Our target is excinuclease ABC subunit B from Rhodobacterales, possibly just one domain of it: MTRLLIFLMTASPAAAWEFTPGLPCVLRHASDTAAIELTYDPTQPLYTVTVSQSAPFDSAPLFSMSFEGDRPLQISTNRHMPSRDGLSVTVADRGFGNVLNGLQYNERVTATFGTADVSFSLAGAAPAVAAFRDCRAEAGV

And here is our starting design, a minibinder of 65 residues: QFIRETKGSKVYPFEDEDGNTVILIDYYKDGKEIPIYFIYDEDDDLSDEFIDEIIEEYLEIVKKQ

Computed backbone of the complex, before any changes:
């Protein structure tokens, strides 16, 4: 009796940008030392972005995201919310068009808060960002 | 319309669709335009003192470039 076991070895995508549909929709990426996660709840509407790392952030008056690549830009804001444990920073807004353009059309994003610069490669991000843009409260019935 | 010019970069105030106060500065590096957006909660009209503070932040940013 021949037992053929087919193992589908899925290679772990190191540094893959992942889109997860739902309510909210989620766009997520992690490096060895940090993570970035976006959410969108189209019923509010509300976007969030959260940058986290394994070491505490220092407090600062501005949170910044710098995008390097084909369509570079920088976004700075005082509307950020540090977490209580100091390991993450969140920004919430009703519109994220400039953030999403930055993520979709560039090669690297760096978040700056205090003395920390936290960088992520945007290689392979464009399809996941495009899917995140298409997140809506569709009546998928 | 811009309200100030600093080191050849123009400073454009506006309110976005969500009511946030936005200051856009046209930064140029190596002939490439890099928009720099400063996004604050809704404020009164953009006072000279507030804009001076944002311009100082801009100058620190470009100093590092």

The site centres on a target strand running from Leu73 to Thr77. The binder lays its fourth strand alongside, with Pro35, Tyr37 and Ile39 making backbone hydrogen bonds to it. At one end, binder Lys32 and Ile34 rest against target Pro72; at the other, binder Asp41 forms a salt bridge with target Arg79. On one flank, binder Asp18 and Asn20 reach the target stretch from Asp93 to Gly95. On the opposite flank, the binder's helix meets target Leu62 and Gln74.

Every structure and outcome here is a prediction, with no measurement of binding behind it. In each round, a script makes one or more replacements in the best binder so far, which we'll call the template.

## Round 1: Positions 39, 45 and 61

Per the model, I39V, D45E and I61V together probably lower affinity for the target. Binder Val39 keeps the backbone bonds to target Ser76 and Thr77 but, being a carbon shorter, no longer reaches target Ile75. Binder Val61 still touches target Gln74, and position 45 has no lasting contact either way. The lost packing may matter, but we can't separate the replacements. The template stays.

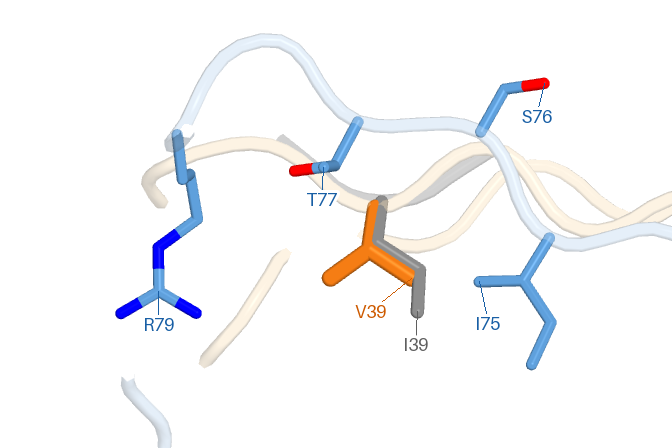
I39V beside target Ile75, Ser76, Thr77 and Arg79, with the old side chain gray, the new one orange and target residues blue. Each close-up shows one of several predicted models, with close polar atoms joined by dashes; the text follows the consensus of the predictions, so the two can differ.

## Round 2: Positions 18, 57 and 61

The D18E, E57F, I61Q variant is predicted to bind far worse. Binder Glu18 keeps its charge, yet loses the salt bridge to target Arg94 and the hydrogen bond to target Gly95, suggesting that length matters in this loop. Binder Phe57 still leans on target Leu62, while Gln61 only grazes the target. The bridge from binder Asp41 to target Arg79 also goes. We keep none of this.

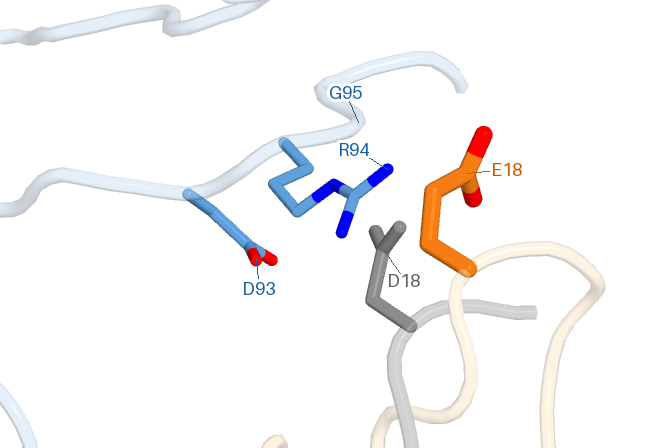
D18E with target Asp93, Arg94 and Gly95.

## Round 3: Positions 1, 14 and 20

When you put Q1M, F14I and N20R into the binder, predicted affinity holds. Positions 1 and 14 sit outside the interface. Binder Arg20 turns a hydrogen bond with target Asp93 into a salt bridge, but also brings positive charge near target Arg79, and binder Asp18 loses its bond to target Gly95. Gains and losses may cancel, and the template stands.

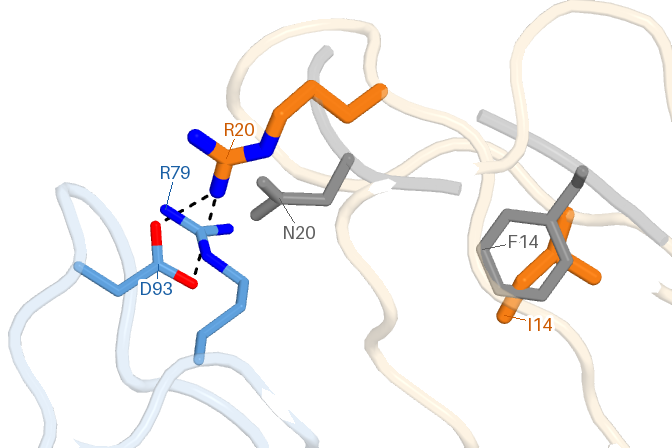
N20R and F14I, with target Arg79 and Asp93.

## Round 4: Positions 23 and 61

Next come I23L and I61V, which weaken modelled binding. Binder position 23 makes no lasting target contact. Binder Val61 now sits against target Ser66 and Thr110, whereas isoleucine met target Gln74. Farther off, binder Ile39 leaves target Ile75, and binder Asp41 loses its salt bridge. The binder seems to settle differently, and we keep the template.

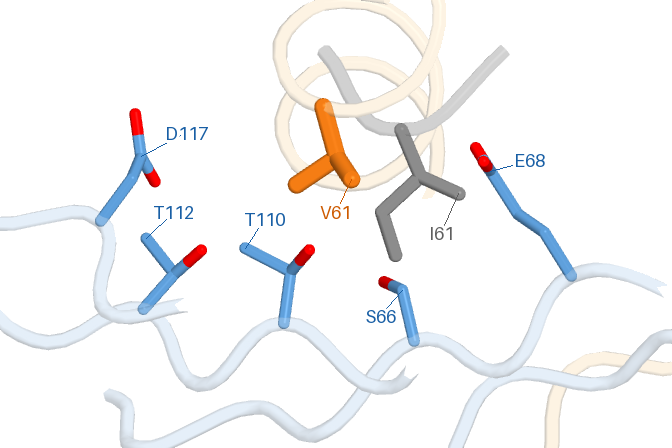
I61V near target Ser66, Thr110 and Thr112, with the old binder laid onto the new pose.

## Round 5: Positions 20, 41 and 65

By the model's account, N20Y, D41P and Q65R probably lower affinity sharply. The binder can no longer be placed reliably, so we have no new contacts to read. In the template, Asn20 bonds to target Asp93 and Asp41 pairs with target Arg79. Proline cannot supply that charge and tyrosine is much bulkier than asparagine, but either explanation is a guess. We discard the variant.

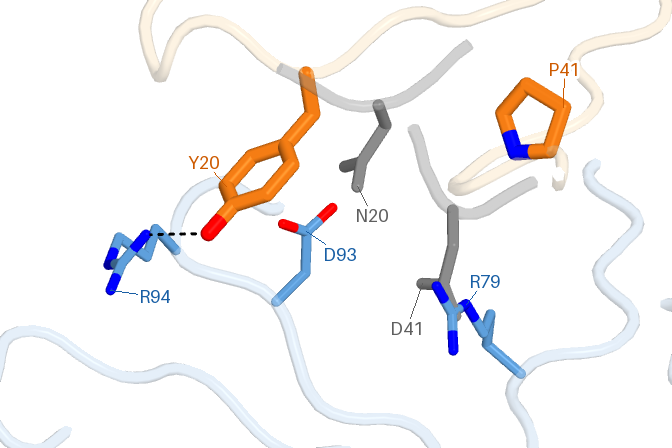
N20Y and D41P, with target Arg79, Asp93 and Arg94.

## Round 6: Positions 18, 32 and 34

The D18A, K32Y, I34F variant is expected to bind far worse. Again, no dependable arrangement of the complex emerges. Alanine removes the carboxylate that pairs with target Arg94, and aromatic rings replace the binder side chains that fit around target Pro72. Any of these could be responsible, and none goes forward.

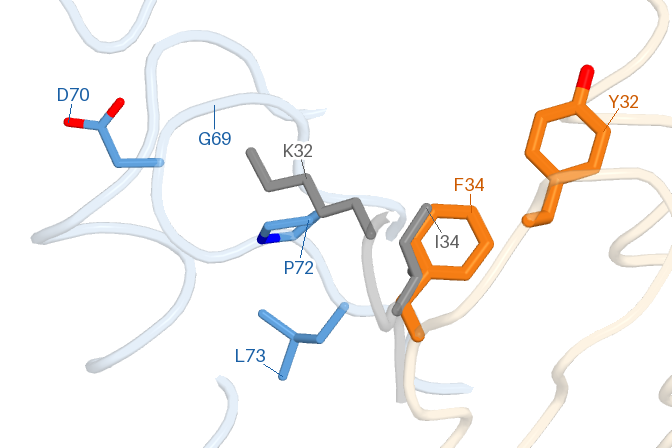
I34F and K32Y, with target Gly69, Asp70, Pro72 and Leu73.

## Round 7: Position 58

Put Y58A alone into the binder, and computed affinity falls. The tyrosine has no lasting target contact, whereas Ala58 makes a backbone hydrogen bond to target Gln74. Binder Phe38 and Asp44 gain contacts around target Asn78, but binder Ile39 loses target Ile75. Perhaps removing the ring changes how the helix sits. Added contacts evidently don't guarantee a better prediction, and the template stays.

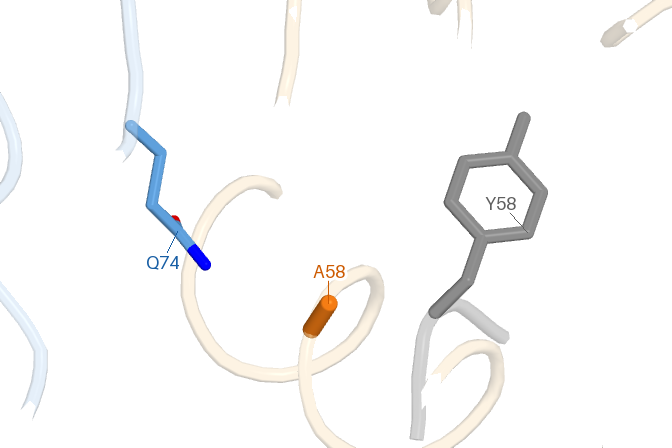
Y58A beside target Gln74.

## Round 8: Positions 17, 58 and 62

Now take E17I, Y58A and V62A, which together strengthen predicted binding. Binder Ile17 lies against target Gly97 and Asn98, where glutamate had no steady hold. Its neighbour Asp18 escapes the like charge of target Asp93 and trades its bond to target Gly95 for bonds to the backbone of target Phe96 and Gly97. Binder Asn20 gives up its bond to target Asp93.

On the helix, both new alanines make backbone hydrogen bonds to target Gln74, plausibly because small side chains allow a closer approach. Since Y58A alone did worse, the gain presumably needs at least one of its companions. All three enter the template.

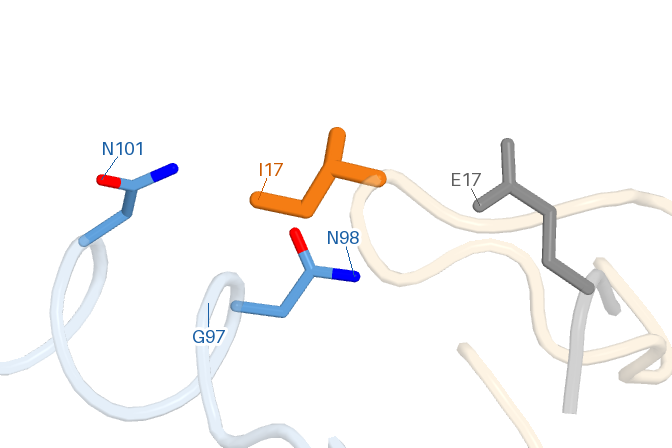
E17I with target Gly97, Asn98 and Asn101, the old binder laid onto the new pose.

## Round 9: Positions 17 and 61

Per the model, I17V with I61V probably does not alter affinity. Binder Val17 keeps target Gly97 but loses Asn98, and binder Val61 keeps target Gln74 and Thr112 but loses Ser64. Meanwhile, binder Ile39 regains target Ile75. The smaller branched side chains appear tolerable in this setting, though the template keeps its isoleucines.

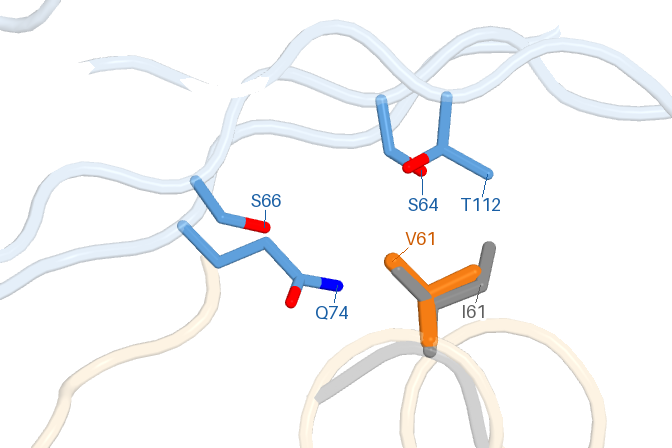
I61V among target Ser64, Ser66, Gln74 and Thr112.

## Round 10: Position 16

The D16E variant binds worse in the prediction. Binder Asp16 only brushes target Asn98, and glutamate finds no steady partner. But look next door: binder Ile17 comes off target Gly97 and Asn98, and binder Asp18 loses its bond to target Phe96. One extra methylene seems to unsettle the adjoining loop, and a restored bond from binder Asn20 to target Asp93 doesn't compensate. Asp16 stays.

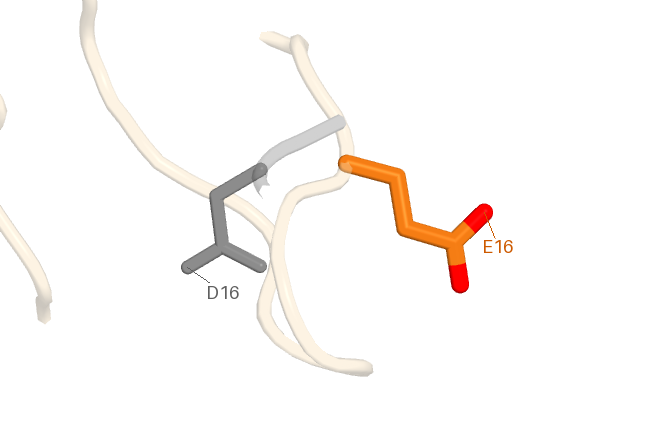
D16E, with the old binder laid onto the new pose and no target residue near enough to draw.

## Round 11: Positions 20 and 39

When you put N20K and I39V into the binder, predicted affinity rises. Binder Asn20 hardly reaches target Asp93, but the long, positive lysine lies against it and forms a salt bridge, despite target Arg79 nearby. Binder Val39 preserves the strand pairing, and this time there is no contact with target Ile75 to lose. The salt bridge is a plausible cause, though it isn't tested alone. Both replacements join the template.

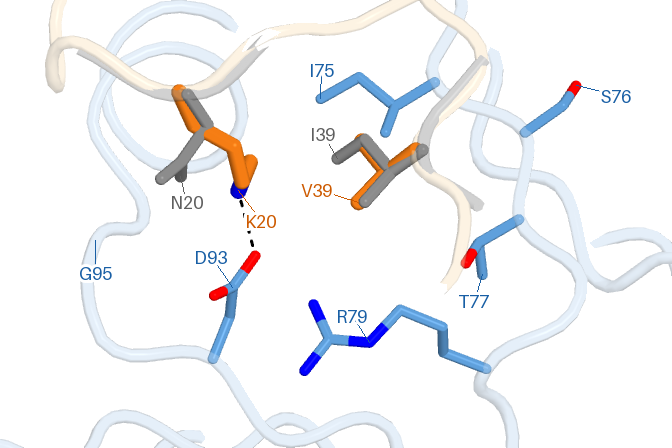
I39V and N20K, with target Ile75, Ser76, Thr77, Arg79 and Asp93.

## Round 12: Positions 36 and 40

Here we have I36T and Y40S, which weaken computed binding. Binder Thr36 still meets target Gln74, and Ser40, like the tyrosine, only skims the target. The losses lie along the same strand: binder Lys32 drops its bond to target Gly69, and binder Tyr37 leaves target Asn98. Smaller, polar side chains may support this strand less well. The template is unchanged.

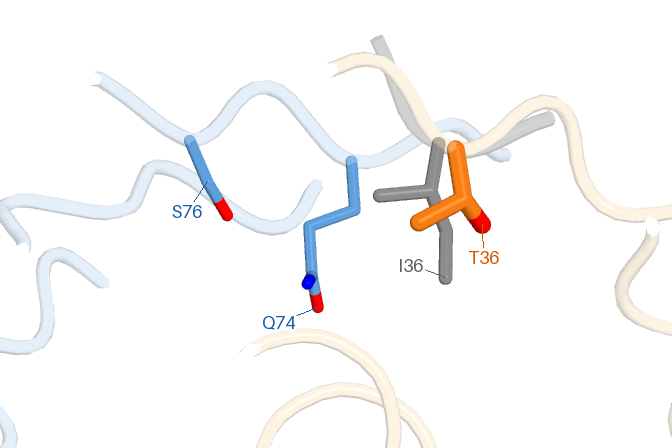
I36T beside target Gln74 and Ser76.

## Round 13: Positions 36, 40 and 57

The model says I36K, Y40K and E57R probably lower affinity a great deal. None of the new side chains holds a target contact, so packing against target Gln74 and Leu62 is lost at these positions. Binder Ile34 also leaves target Leu73, and binder Ile17 leaves target Asn98. So much added positive charge may disturb the fit, and we set the variant aside.

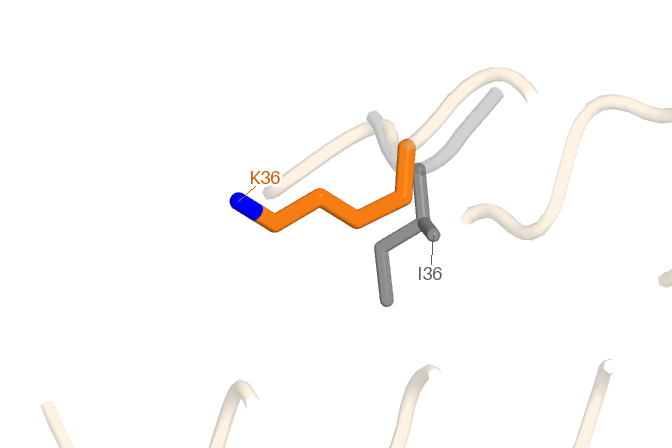
I36K, with the old binder laid onto the new pose and no target residue near enough to draw.

## Round 14: Positions 17, 41 and 58

The I17V, D41S, A58N variant is predicted to bind about as well as the template. Binder Val17 keeps the isoleucine's contacts, and position 41 is marginal before and after. The amide of binder Asn58 adds hydrogen bonds to target Gln74 and Ser76, while binder Ile61 loses target Ser64. The new bonds may only repay the cost of taking polar groups out of water. Nothing is carried forward.

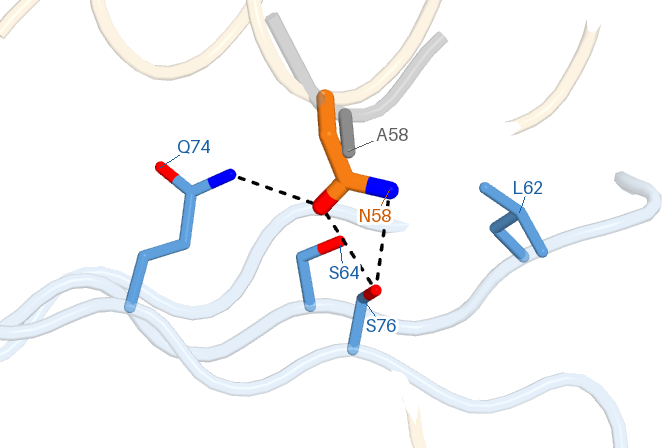
A58N with target Leu62, Ser64, Gln74 and Ser76.

## Round 15: Positions 3, 13 and 54

Next are I3L, P13L and I54V, and together they strengthen modelled binding. Binder positions 3 and 13 have no lasting target contact, and Val54 touches target Leu62 less than isoleucine did, so the contacts don't explain this. Replacing a proline within a strand could steady the binder's sheet, but that is conjecture. The template takes all three.

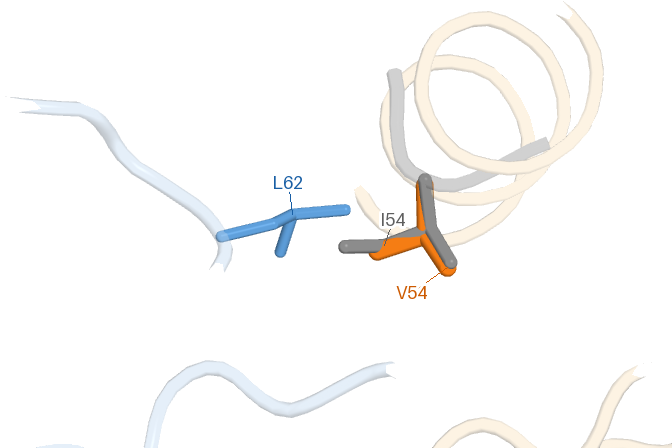
I54V beside target Leu62.

## Round 16: Positions 17, 33 and 39

Per the model, I17H, E33V and V39T probably lower affinity steeply. Binder His17 loses the packing against target Gly97 and Asn98. Binder Val33 has no steady contact, and its neighbour Lys32 lets go of target Gly69 and Pro72. Binder Thr39 adds a hydrogen bond to target Thr77, apparently too little to offset those losses. We keep the template.

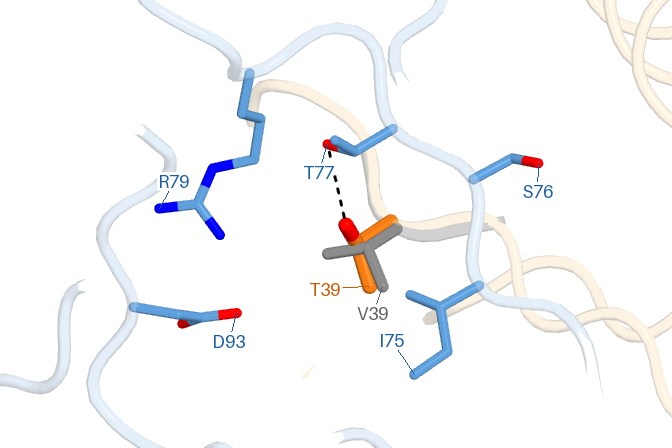
V39T with target Ile75, Ser76, Thr77, Arg79 and Asp93.

## Round 17: Positions 36 and 41

The I36Q, D41N variant is computed to bind far worse. Binder Asn41 gains a hydrogen bond to target Arg79, but Gln36 scarcely meets target Gln74. Across the interface, binder Ile17 loses target Gly97 and Asn98, and binder Asp18 again sits near the negative target Asp93. Losing a branched, strand-favoring isoleucine may shift the whole binder, though the pair isn't separated. Neither replacement is kept.

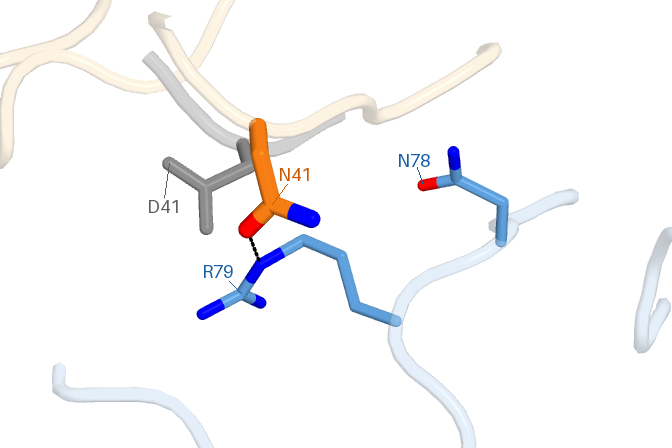
D41N beside target Asn78 and Arg79.

## Round 18: Position 55

When you put I55A into the binder, predicted affinity rises. This replacement stands alone, so it earns the credit, yet neither side chain has a steady target contact. What appears is a backbone hydrogen bond from binder Asp41 to target Asn78. The effect is presumably indirect, perhaps through how the helix rests on the binder's own sheet. Ala55 enters the template.

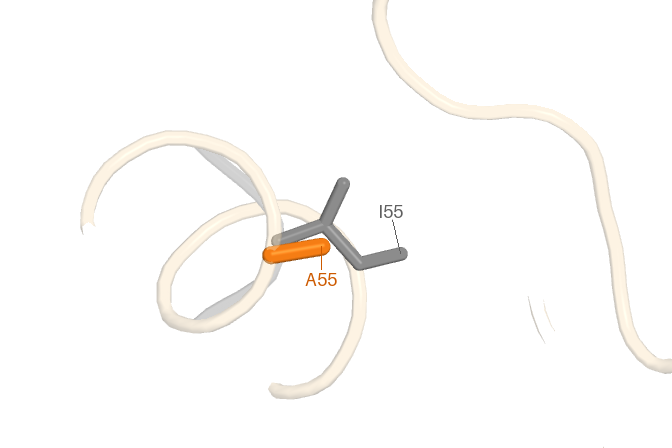
I55A, with no target residue near enough to draw.

## Round 19: Positions 14, 17 and 58

Now consider F14I, I17E and A58Q, which leave predicted binding about as it is. Binder position 14 stays out of contact. Binder Glu17 keeps target Gly97 and exchanges packing on target Asn98 for a hydrogen bond to target Asn101. Binder Gln58 bonds to target Ser64, Gln74 and Ser76, while binder Glu57 and Ile61 each give up some packing. It looks like an even trade, and the template stays.

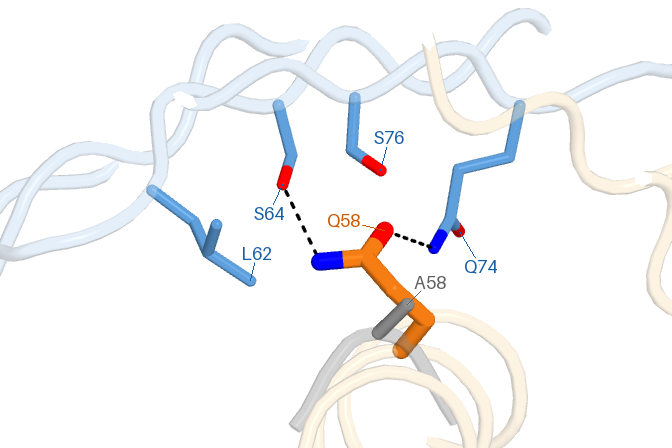
A58Q with target Leu62, Ser64, Gln74 and Ser76.

## What the predictions favor

Our best design is the template from round 18: QFLRETKGSKVYLFEDIDGKTVILIDYYKDGKEIPIYFVYDEDDDLSDEFIDEVAEEALEIAKKQ

It carries I3L, P13L, E17I, N20K, I39V, I54V, I55A, Y58A and V62A. It is predicted to bind far better than the start, and its interface is modelled with confidence.

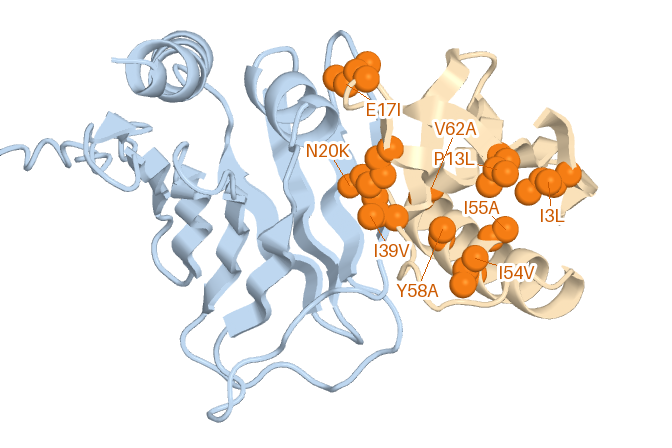
The whole final complex, target pale blue and binder pale orange, with side chains that differ from the start as orange spheres.

So what does this target want? The predictions favor a binder strand paired with target Gln74 through Thr77, using the backbone of Pro35, Tyr37 and Val39. Hydrophobic and aromatic side chains from binder Ile34 to Phe38 cover that strand, while Lys32 holds the end by target Gly69 and Pro72.

On one flank, they favor binder Asp18 bonding to the backbone of target Phe96 and Gly97, and a positive Lys20 facing target Asp93. Binder position 17 does well against target Gly97 as isoleucine, though variants with valine or glutamate can match it. On the helix, they favor alanines at 58 and 62 beside target Gln74, in combination with Ile17, and a small residue at 55. Binder Glu57 and Ile61 supply packing, and Lys64 pairs with target Asp117.

The predictions argue against lengthening binder Asp16. They also disfavor variants that replace Asp18 or Glu57, or put a polar or charged residue at 36, although those replacements always came with others. And extra hydrogen bonds alone are a poor guide: weigh each one against what the strand and the loop around binder Asp18 give up.